# Design review: a nanobody against a DUF1963 domain-containing protein

Target, a DUF1963 domain-containing protein from Novosphingobium chloroacetimidivorans: MAIDWQKLPERGSALPFNGDQVLLAVPNRLASGRTDPDFPYELHLARWDDDEGMWATNETDDETDGILWLAAAAPTFWAEIDLPY

Starting nanobody (VHH): QVQLVESGGGSVQAGGSLRLSCAASGSISDFLSMAWFRQAPGKGREGVAVISYRPYYADAVKGRFTISQDNAKNTLYLQMNSLKPEDTAMYYCAALRYYSNPYRRSPFSNFDYWGQGTQVTVSS

The predicted pose of the binder on its target:
């Protein structure tokens, strides 16, 4: 089964979901701004946090011992996740 | 190559309103994020409002300030209502085109392009 990737909206548009953990595709960008052709994306499980204005990942920031945050517009695609049951 | 130019600053009495504008030389739709910052005399520069998906505001301005954009006019706005003397500062427009590092500790981090600023002075 292929993941059903959805585009995240452009700047100024509301997110199509609220509070749920989703799979995010974050482009691996070279200094030129182009996506790395060999490894075009990193994938993250994250939820949007309205209070912080950023994506809260499931990972820990080694320097702060807190949540590793992704910038709001860093991901370009998202997908729903189905937990194993 | 990208230029940001702020306007709309001025002097106003407490309780008043001002609307700041930021005109861009390139298309603002090319930026991943745009923001307003401010710097009062003797203080560090601080984030005021940023727009990516939904607007995000510093606590000090929530409910009083509104960030918005008009892509057709290629302009970012800051509507400032219920102004207080502590809002007195130089206000800067900022923009981000690319994330080379997608991680952040603040939604106001790591903006690439900056305007020259417009002064806002609020008297009691």
């Amino acid at each position: 089964m292929a993941i059903d990737w959805q585009k995240l909206p452009e700047r100024g548009s509301a997110l199509p979901f609220n509070g749920d953990q989703v799979l995010l595709a974050v482009p691996n960008r070279l200094a030129s701004g182009r996506t790395d052709p060999d490894f075009p994306y990193e994938l993250h499980l994250a939820r949007w946090d309205d209070d912080e204005g950023m994506w809260a990942t499931n990972e820990t920031d080694d320097e702060t011992d807190g949540i590793l945050w992704l910038a709001a517009a860093a991901p370009t695609f998202w997908a729903e996740i189905d937990l194993p049951y | 190559q990208v230029q940001l130019v702020e306007s709309g600053g001025g002097s106003v009495q407490a309780g008043g309103s001002l609307r700041l504008s930021c005109a861009a030389s390139g298309s603002i739709s090319d930026f991943l994020s745009m923001a307003w910052f401010r710097q009062a005399p003797g203080k560090g520069r601080e984030g005021v409002a940023v727009i990516s998906y939904r607007p995000y505001y510093a606590d000090a301005v929530k409910g009083r300030f509104t960030i918005s954009q008009d892509n057709a006019k290629n302009t970012l706005y800051l509507q400032m209502n219920s102004l207080k003397p502590e809002d007195t500062a130089m206000y800067y427009c900022a923009a981000l085109r690319y994330y080379s590092n997608p991680y952040r500790r603040s939604p106001f981090s790591n903006f690439d392009y900056w305007g020259q600023g417009t002064q806002v002075t609020v008297s009691s």

The site had two main parts. The binder's CDR1 and CDR2 met the target's Leu8–Leu15 loop, with CDR2 also reaching Trp48, Trp55 and the acidic Asp50–Glu52 turn. CDR3 ran along the target's Leu68–Ala74 stretch and touched Val26, Glu42, His44, Met54, Asp61 and Glu63. Numbering is sequential along each chain and follows no antibody scheme.

Nothing was measured: all structures and binding effects here were computed. Each variant was built on and compared with the template, meaning the best design up to that point.

## CDR1 and the target's Arg11

F31D replaced a binder phenylalanine that made a backbone hydrogen bond to the target's Arg11. Swapped into the template, it left predicted binding about the same and was not kept. Asp31 formed a salt bridge with the target's Arg29, but the binder's Ile28 lost its bond to Arg11 and its Asp30 approached the target's like-charged Glu10. These effects may have cancelled.

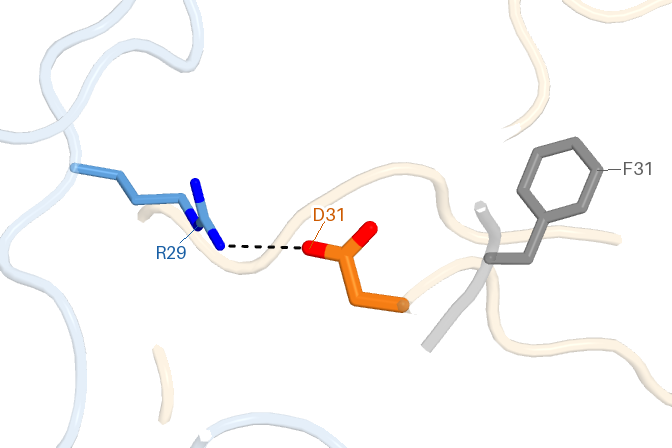
F31D near target Arg29, with the old binder laid onto the new pose, the old side chain gray, the new one orange and target residues blue. Only one of the repeated predictions is pictured each time, with dashes for its possible hydrogen bonds; the text goes by what most predictions agree on, which may be fewer bonds.

F31G removed the side chain from that same Arg11 partner. Relative to the template, it did not appreciably alter the modelled association, and Phe31 stayed. Gly31 only grazed the target's Arg11 and Ala73, which suggested that the aromatic ring contributed little.

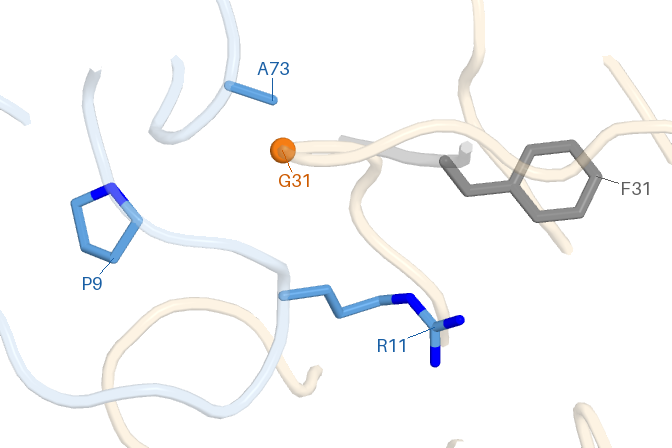
F31G with target Pro9, Arg11 and Ala73, the old binder laid onto the new pose.

## Across CDR2 and CDR3

M34Y/Y56R/P107W changed the binder's Met34, which lay against the target's Arg11; Tyr56, which hydrogen-bonded to the Asp51 backbone and rested on Glu52 and Gly53; and Pro107, which touched Met54. The predicted affinity trailed the template's. No reliable pose emerged, so new contacts could not be read. Added bulk may have crowded the interface, but no one mutation could be blamed.

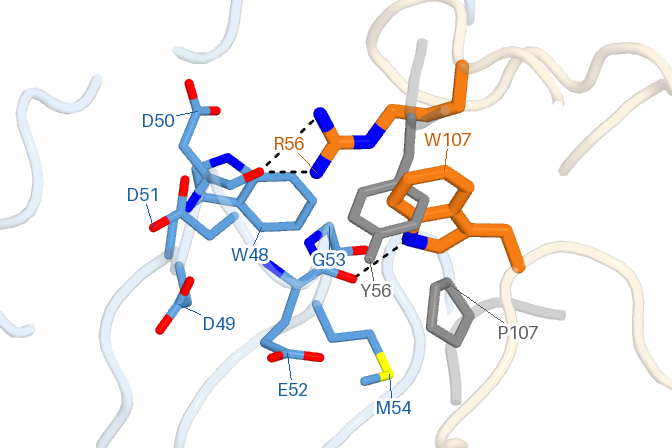
Y56R and P107W beside the target's Trp48–Met54 segment.

Y53S/P102N/Y103F altered well-connected binder residues. Tyr53 nestled among the target's Leu8, Pro9, Leu15, Trp48, Trp55 and Ala72. Pro102 lay on Val26 and Leu70 and bonded backbone to backbone with Ala71, while Tyr103 covered Leu68 and Leu70 and hydrogen-bonded to Glu42 and His44. The predicted effect was a looser hold, and the complex could not be modelled with confidence. Putting small polar side chains into both hydrophobic sites was a plausible cause.

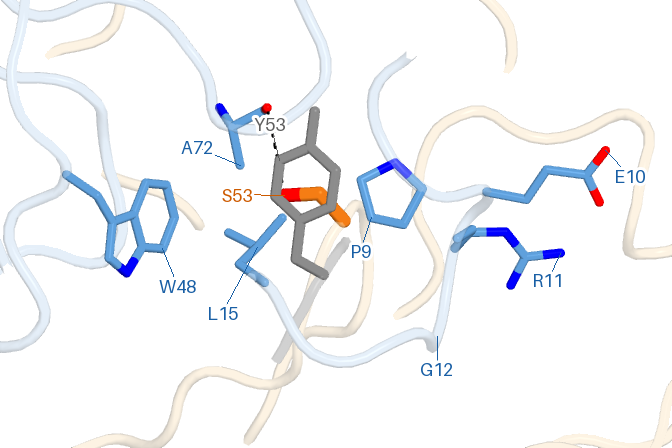
Y53S among target Pro9, Arg11, Leu15, Trp48 and Ala72.

Y56W/S106I/P107N replaced the binder's Tyr56 at the target's acidic turn, along with Ser106, which brushed the target's Met54, and Pro107, which rested on it. Carrying these mutations, the nanobody was predicted to be a weaker binder than the template. Its placement was uncertain, leaving no contacts to explain the result, though losing proline could have made CDR3 floppier.

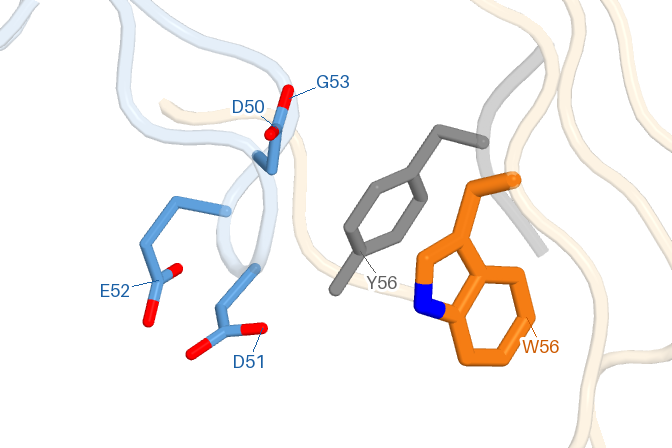
Y56W beside target Asp50, Asp51, Glu52 and Gly53.

L32V/Y99R/Y103H changed the binder's Leu32, in marginal contact with the target's Arg11 and Ala73; Tyr99, which covered Ala71, Ala73 and Ala74; and Tyr103, beside His44. In comparison to the template, the variant showed a computed loss of affinity, again without a dependable pose. Arginine may have suited the alanine patch poorly, and histidine offered the target's leucines less nonpolar surface. None of these variants was retained.

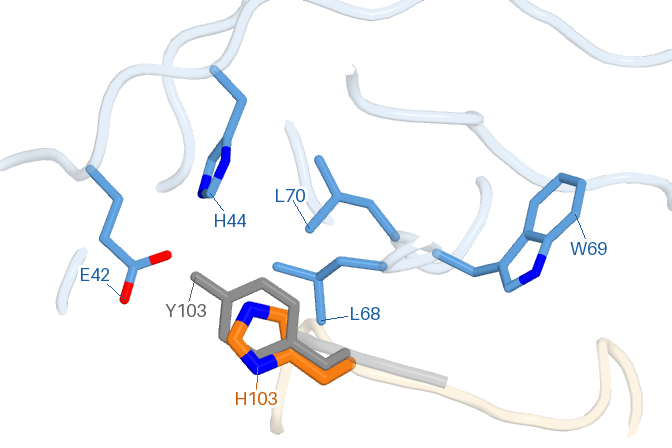
Y103H with target Glu42, His44, Leu68 and Leu70.

## CDR2 and the target's Leu15

R54Q removed the salt bridge between the binder's Arg54 and the target's Asp50. Swapped into the template, it boosted predicted binding and was carried forward. Gln54 settled against the target's Ala14 and hydrogen-bonded to the Leu15 backbone, while the binder's Tyr53 traded contact with Trp55 for Ala73. A shorter, neutral amide bonded to the main chain was apparently worth more here than a charge pair that had to compete with water.

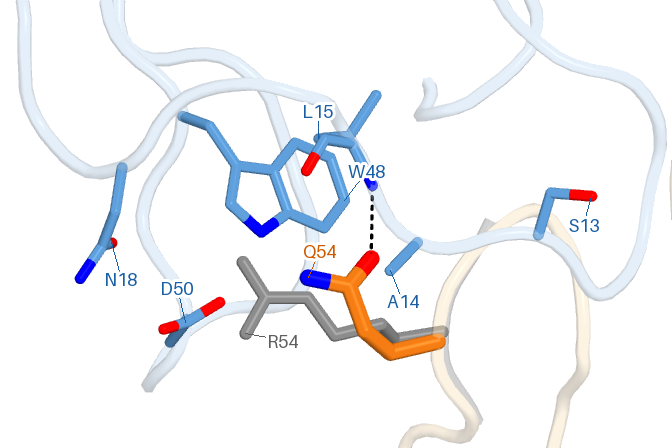
R54Q with target Ala14, Leu15, Trp48 and Asp50.

Q54V/Y103R replaced that glutamine at the target's Ala14 and Leu15, plus the binder's Tyr103 over His44, Leu68 and Leu70. Relative to the template, it greatly weakened the predicted association and was dropped. There was no trustworthy pose to inspect. Valine cannot make a side-chain hydrogen bond, and arginine brought charge to a partly nonpolar surface; either could have mattered.

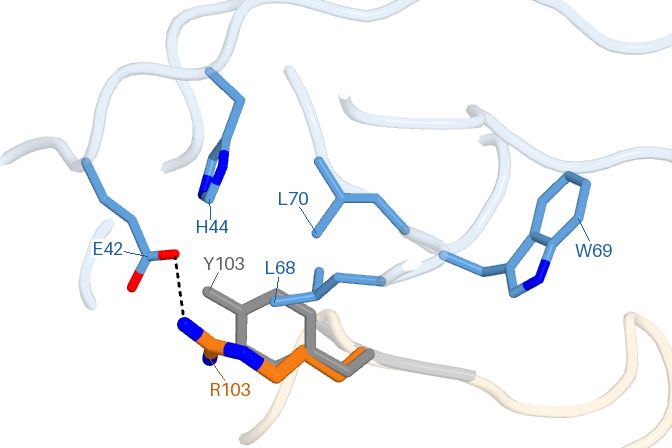
Y103R with target Glu42, His44, Leu68 and Leu70.

Y53L/Y99L exchanged the binder tyrosines in the target's Leu15/Trp48 pocket and on its Ala71–Ala74 patch. The modelled affinity roughly equalled the template's, so the template stood. Leu53 still reached the target's Leu8, Leu15, Trp48 and Ala72 and added Trp55, although the hydrogen bond to the Ala72 backbone was gone. Leu99 covered Ala71 and Ala74. Both sites seemed to need hydrophobic surface more than an aromatic ring.

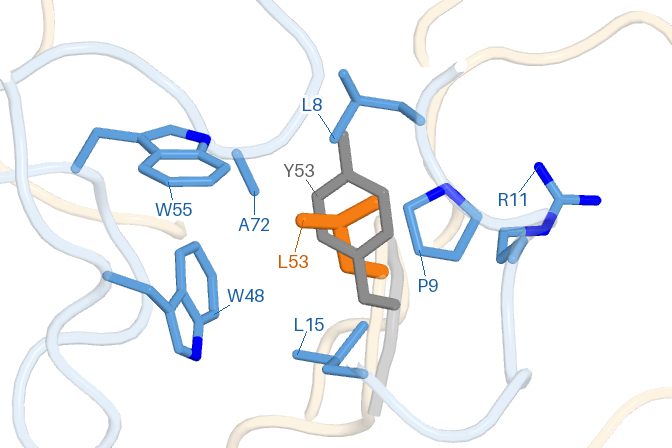
Y53L among target Leu8, Leu15, Trp48, Trp55 and Ala72.

## The target's alanine patch and neighboring loops

I51Q/Y99L changed the binder's Ile51, which leaned on the target's Arg11 and Gly12, and Tyr99 on the alanines. The predicted hold was neither tighter nor looser, and the pair was not kept. Gln51 touched only Arg11, Leu99 only Ala74, and the binder's Gln54 lost its contacts with Ala14 and Leu15. The contacts did not explain why these losses cost so little.

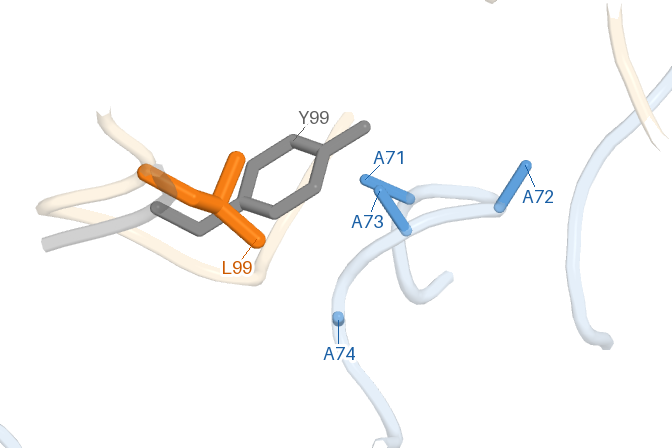
Y99L over target Ala71, Ala72, Ala73 and Ala74.

F31W/P102L replaced the binder's Phe31, bonded to the target's Arg11, and Pro102, on Val26 and Leu70. With both mutations, the nanobody was expected to bind more weakly than the template, and they were discarded. Both backbone hydrogen bonds survived, but Leu102 no longer touched the target's Leu70, and the binder's Tyr103 lost its bond to His44. Since position 31 had tolerated very different residues, a poor fit of leucine was the likelier cause, though it was not isolated.

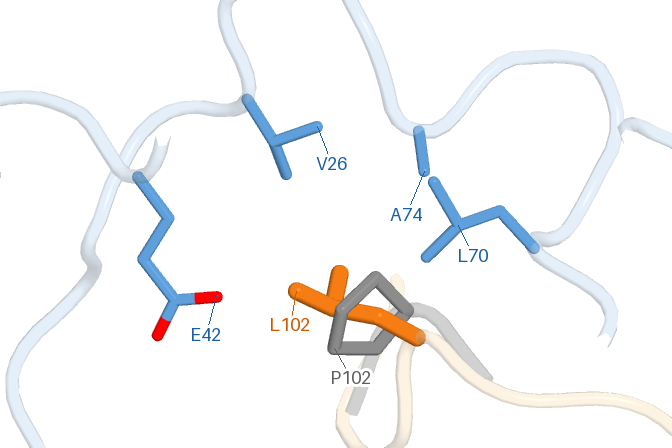
P102L with target Val26, Glu42, Leu70 and Ala74.

I51L/Y99F made conservative changes to the binder's Ile51, against the target's Arg11 and Gly12, and Tyr99, against the alanines. In comparison to the template, the variant showed a predicted gain in affinity and took its place. Leu51 kept the same partners, whereas Phe99 left the alanines and only skimmed the target's Arg29. The binder's Tyr103 also lost its bond to His44. These contacts did not account for the gain, and neither mutation could be credited alone.

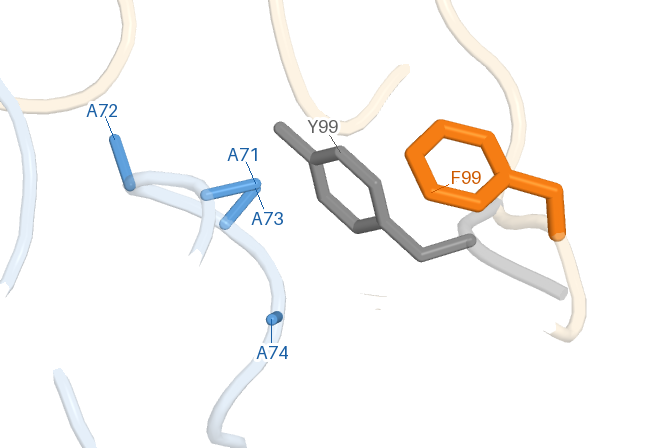
Y99F beside the target's Ala71–Ala74 stretch.

S33T/Y53V/R105K changed the binder's Ser33, at the fringe of the target's Arg11 and Ala73; Tyr53, in the pocket; and Arg105, which paired with Glu63 and touched Thr64. Swapped into the template, the set impaired modelled binding and was rejected. Thr33 stayed peripheral, and Lys105 formed salt bridges with the target's Asp61 and Glu63. Val53 kept Pro9 and Leu15 but lost Leu8, Trp48 and Ala72. Valine was probably too short to fill a pocket that leucine had spanned.

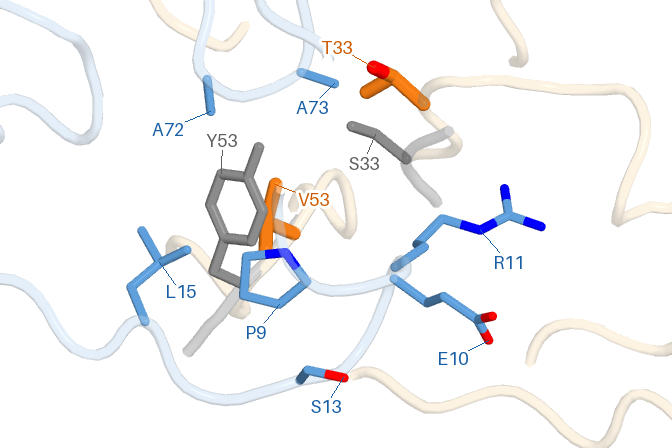
Y53V and S33T with target Pro9, Arg11, Leu15, Ala72 and Ala73.

## Around the target's Met54 and acidic turn

R104V replaced a binder arginine that lay on the target's Ala71 and bonded backbone to backbone with Trp69. Relative to the template, it strengthened the predicted association and was adopted. Val104 kept both interactions and added contact with the target's Met54. The binder's Tyr103 regained its bond to His44, and Pro107 reached Gly53. Arginine had formed no salt bridge here, so a compact hydrophobe that favors an extended backbone probably suited the site better.

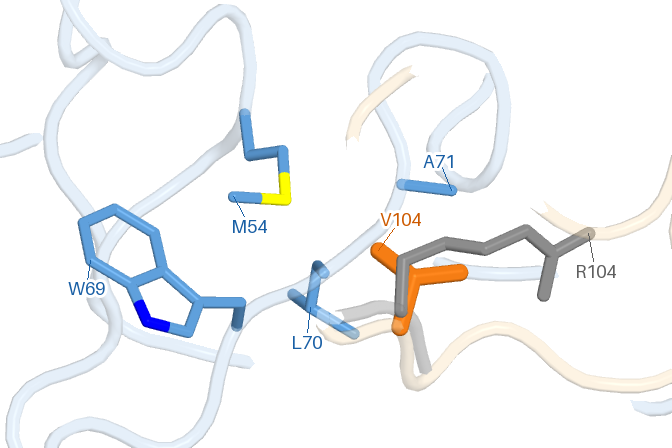
R104V with target Met54, Trp69, Leu70 and Ala71.

Y56F removed the hydroxyl from the binder's Tyr56, which hydrogen-bonded to the target's Asp51 backbone and rested on Glu52 and Gly53. The computed affinity about matched the template's, and tyrosine stayed. Phe56 kept the packing without the bond, suggesting that this bond had added little.

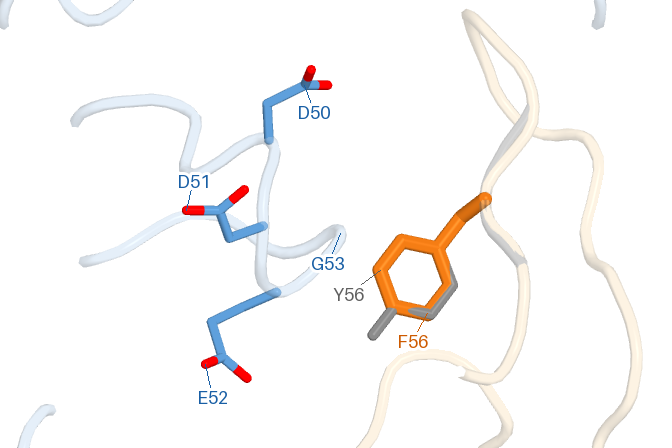
Y56F beside target Asp50, Asp51, Glu52 and Gly53.

L51I/Q54R/V104R restored starting residues in place of the binder's Leu51, on the target's Arg11 and Gly12; Gln54, on Ala14 and now bonded to both Leu15 and Asp50; and Val104, on Met54 and Ala71. The predicted hold was much looser, and the template was unchanged. Arg54 recovered its salt bridge with Asp50 but gave up Ala14 and Leu15, Arg104 missed Met54, and Ile51 lost Gly12. This agreed with the single mutations at 54 and 104, without settling the contribution of position 51.

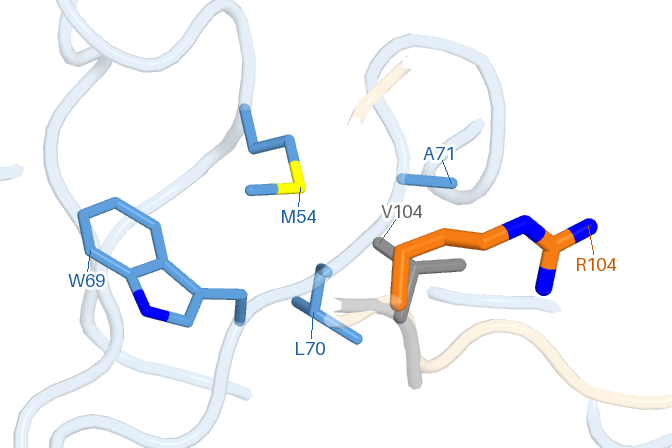
V104R with target Met54, Trp69, Leu70 and Ala71.

Y56N/F99L/P102I changed the binder's Tyr56 at the target's acidic turn; Phe99, by then back on Ala71 and Ala74; and Pro102, on Val26 and Leu70. Carrying these, the nanobody was predicted to be a stronger binder and became the template. Asn56 hydrogen-bonded to the target's Asp50 backbone, and Leu99 held the same alanines. Ile102 kept proline's contacts, including the Leu70 contact that leucine had missed, and added Ala74. Fuller packing there may have helped, but the credit could not be divided. The gain came although the binder's Tyr103 lost its bonds to Glu42 and His44.

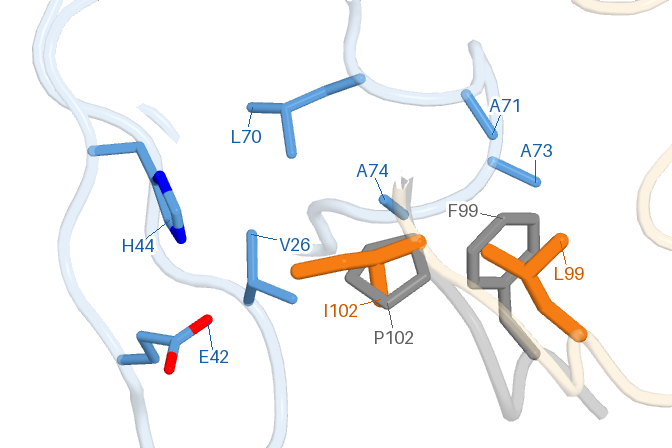
P102I and F99L with target Val26, Leu70, Ala71 and Ala74.

L99V shortened the binder residue covering the target's Ala71 and Ala74. In comparison to the template, the variant showed essentially no change in modelled affinity, and leucine remained. Val99 touched Ala73 and Ala74 instead, consistent with a shallow patch that accepted hydrophobes of several sizes.

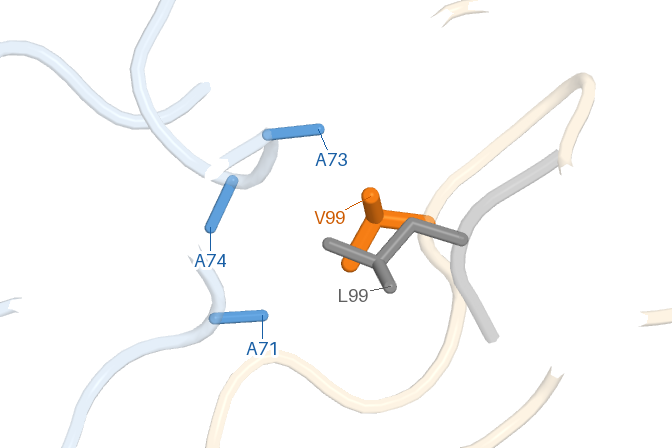
L99V over target Ala71, Ala73 and Ala74.

L51V/P107L replaced the binder's Leu51, on the target's Arg11 and Gly12, and Pro107, on Gly53 and Met54. Swapped into the template, the pair reduced predicted binding and was not kept. Val51 lost Gly12, and Leu107 lost Met54. Glutamine at 51 had also lost Gly12 without a clear penalty, which pointed tentatively to the proline replacement.

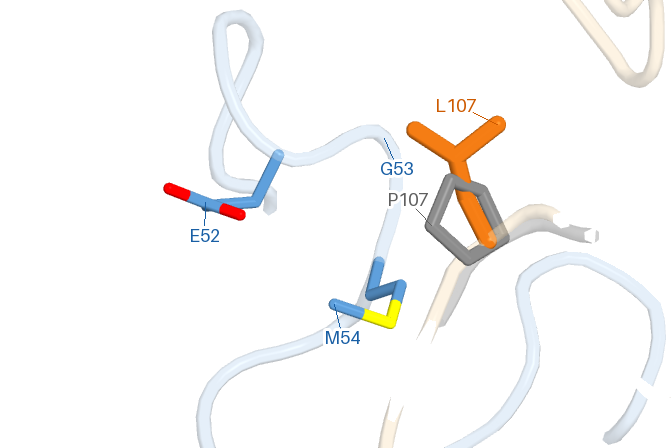
P107L beside target Glu52, Gly53 and Met54.

## What the target wanted from a binder

The best design carried I51L/R54Q/Y56N/Y99L/P102I/R104V. It had a confidently modelled interface and was predicted to bind far better than the starting nanobody.

Its sequence: QVQLVESGGGSVQAGGSLRLSCAASGSISDFLSMAWFRQAPGKGREGVAVLSYQPNYADAVKGRFTISQDNAKNTLYLQMNSLKPEDTAMYYCAALRYLSNIYVRSPFSNFDYWGQGTQVTVSS

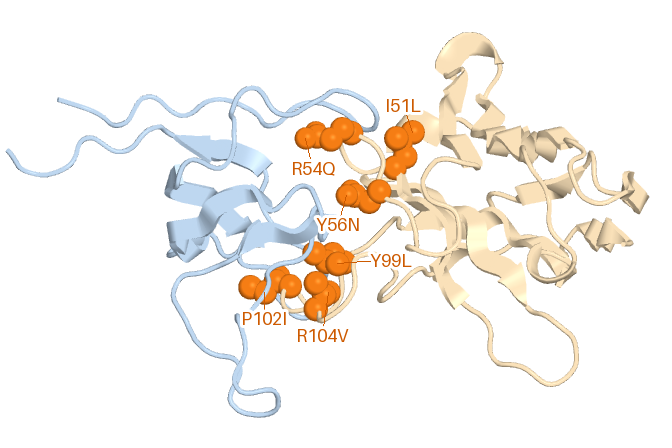
The final complex, with the target pale blue, the binder pale orange and side chains that differ from the start as orange spheres.

In the binder's CDR2, the predictions favored a hydrophobe at 53 long enough to reach the target's Trp48, such as tyrosine or leucine, and glutamine at 54 to bond with the Leu15 backbone. Leu51 and Asn56 belonged to improved combinations but were never tested alone. Position 31 in CDR1 accepted both aspartate and glycine.

In CDR3, the predictions favored nonpolar side chains along the target's Leu68–Ala74 stretch, with backbone bonds to Trp69 and Ala71 preserved. That meant valine at binder position 104, isoleucine or proline at 102, and any of several hydrophobes at 99. Tyr103 seemed to matter more for packing than for its hydrogen bonds. It and Pro107 looked worth keeping, although they were only ever replaced alongside other mutations. Arg105 supplied the positive charge facing the target's Asp61 and Glu63.

The predictions argued most clearly against arginine at binder positions 54 and 104, despite the target's many acidic residues. With less certainty, they also disfavored short side chains at 53, leucine or asparagine at 102, and arginine or tryptophan at 56.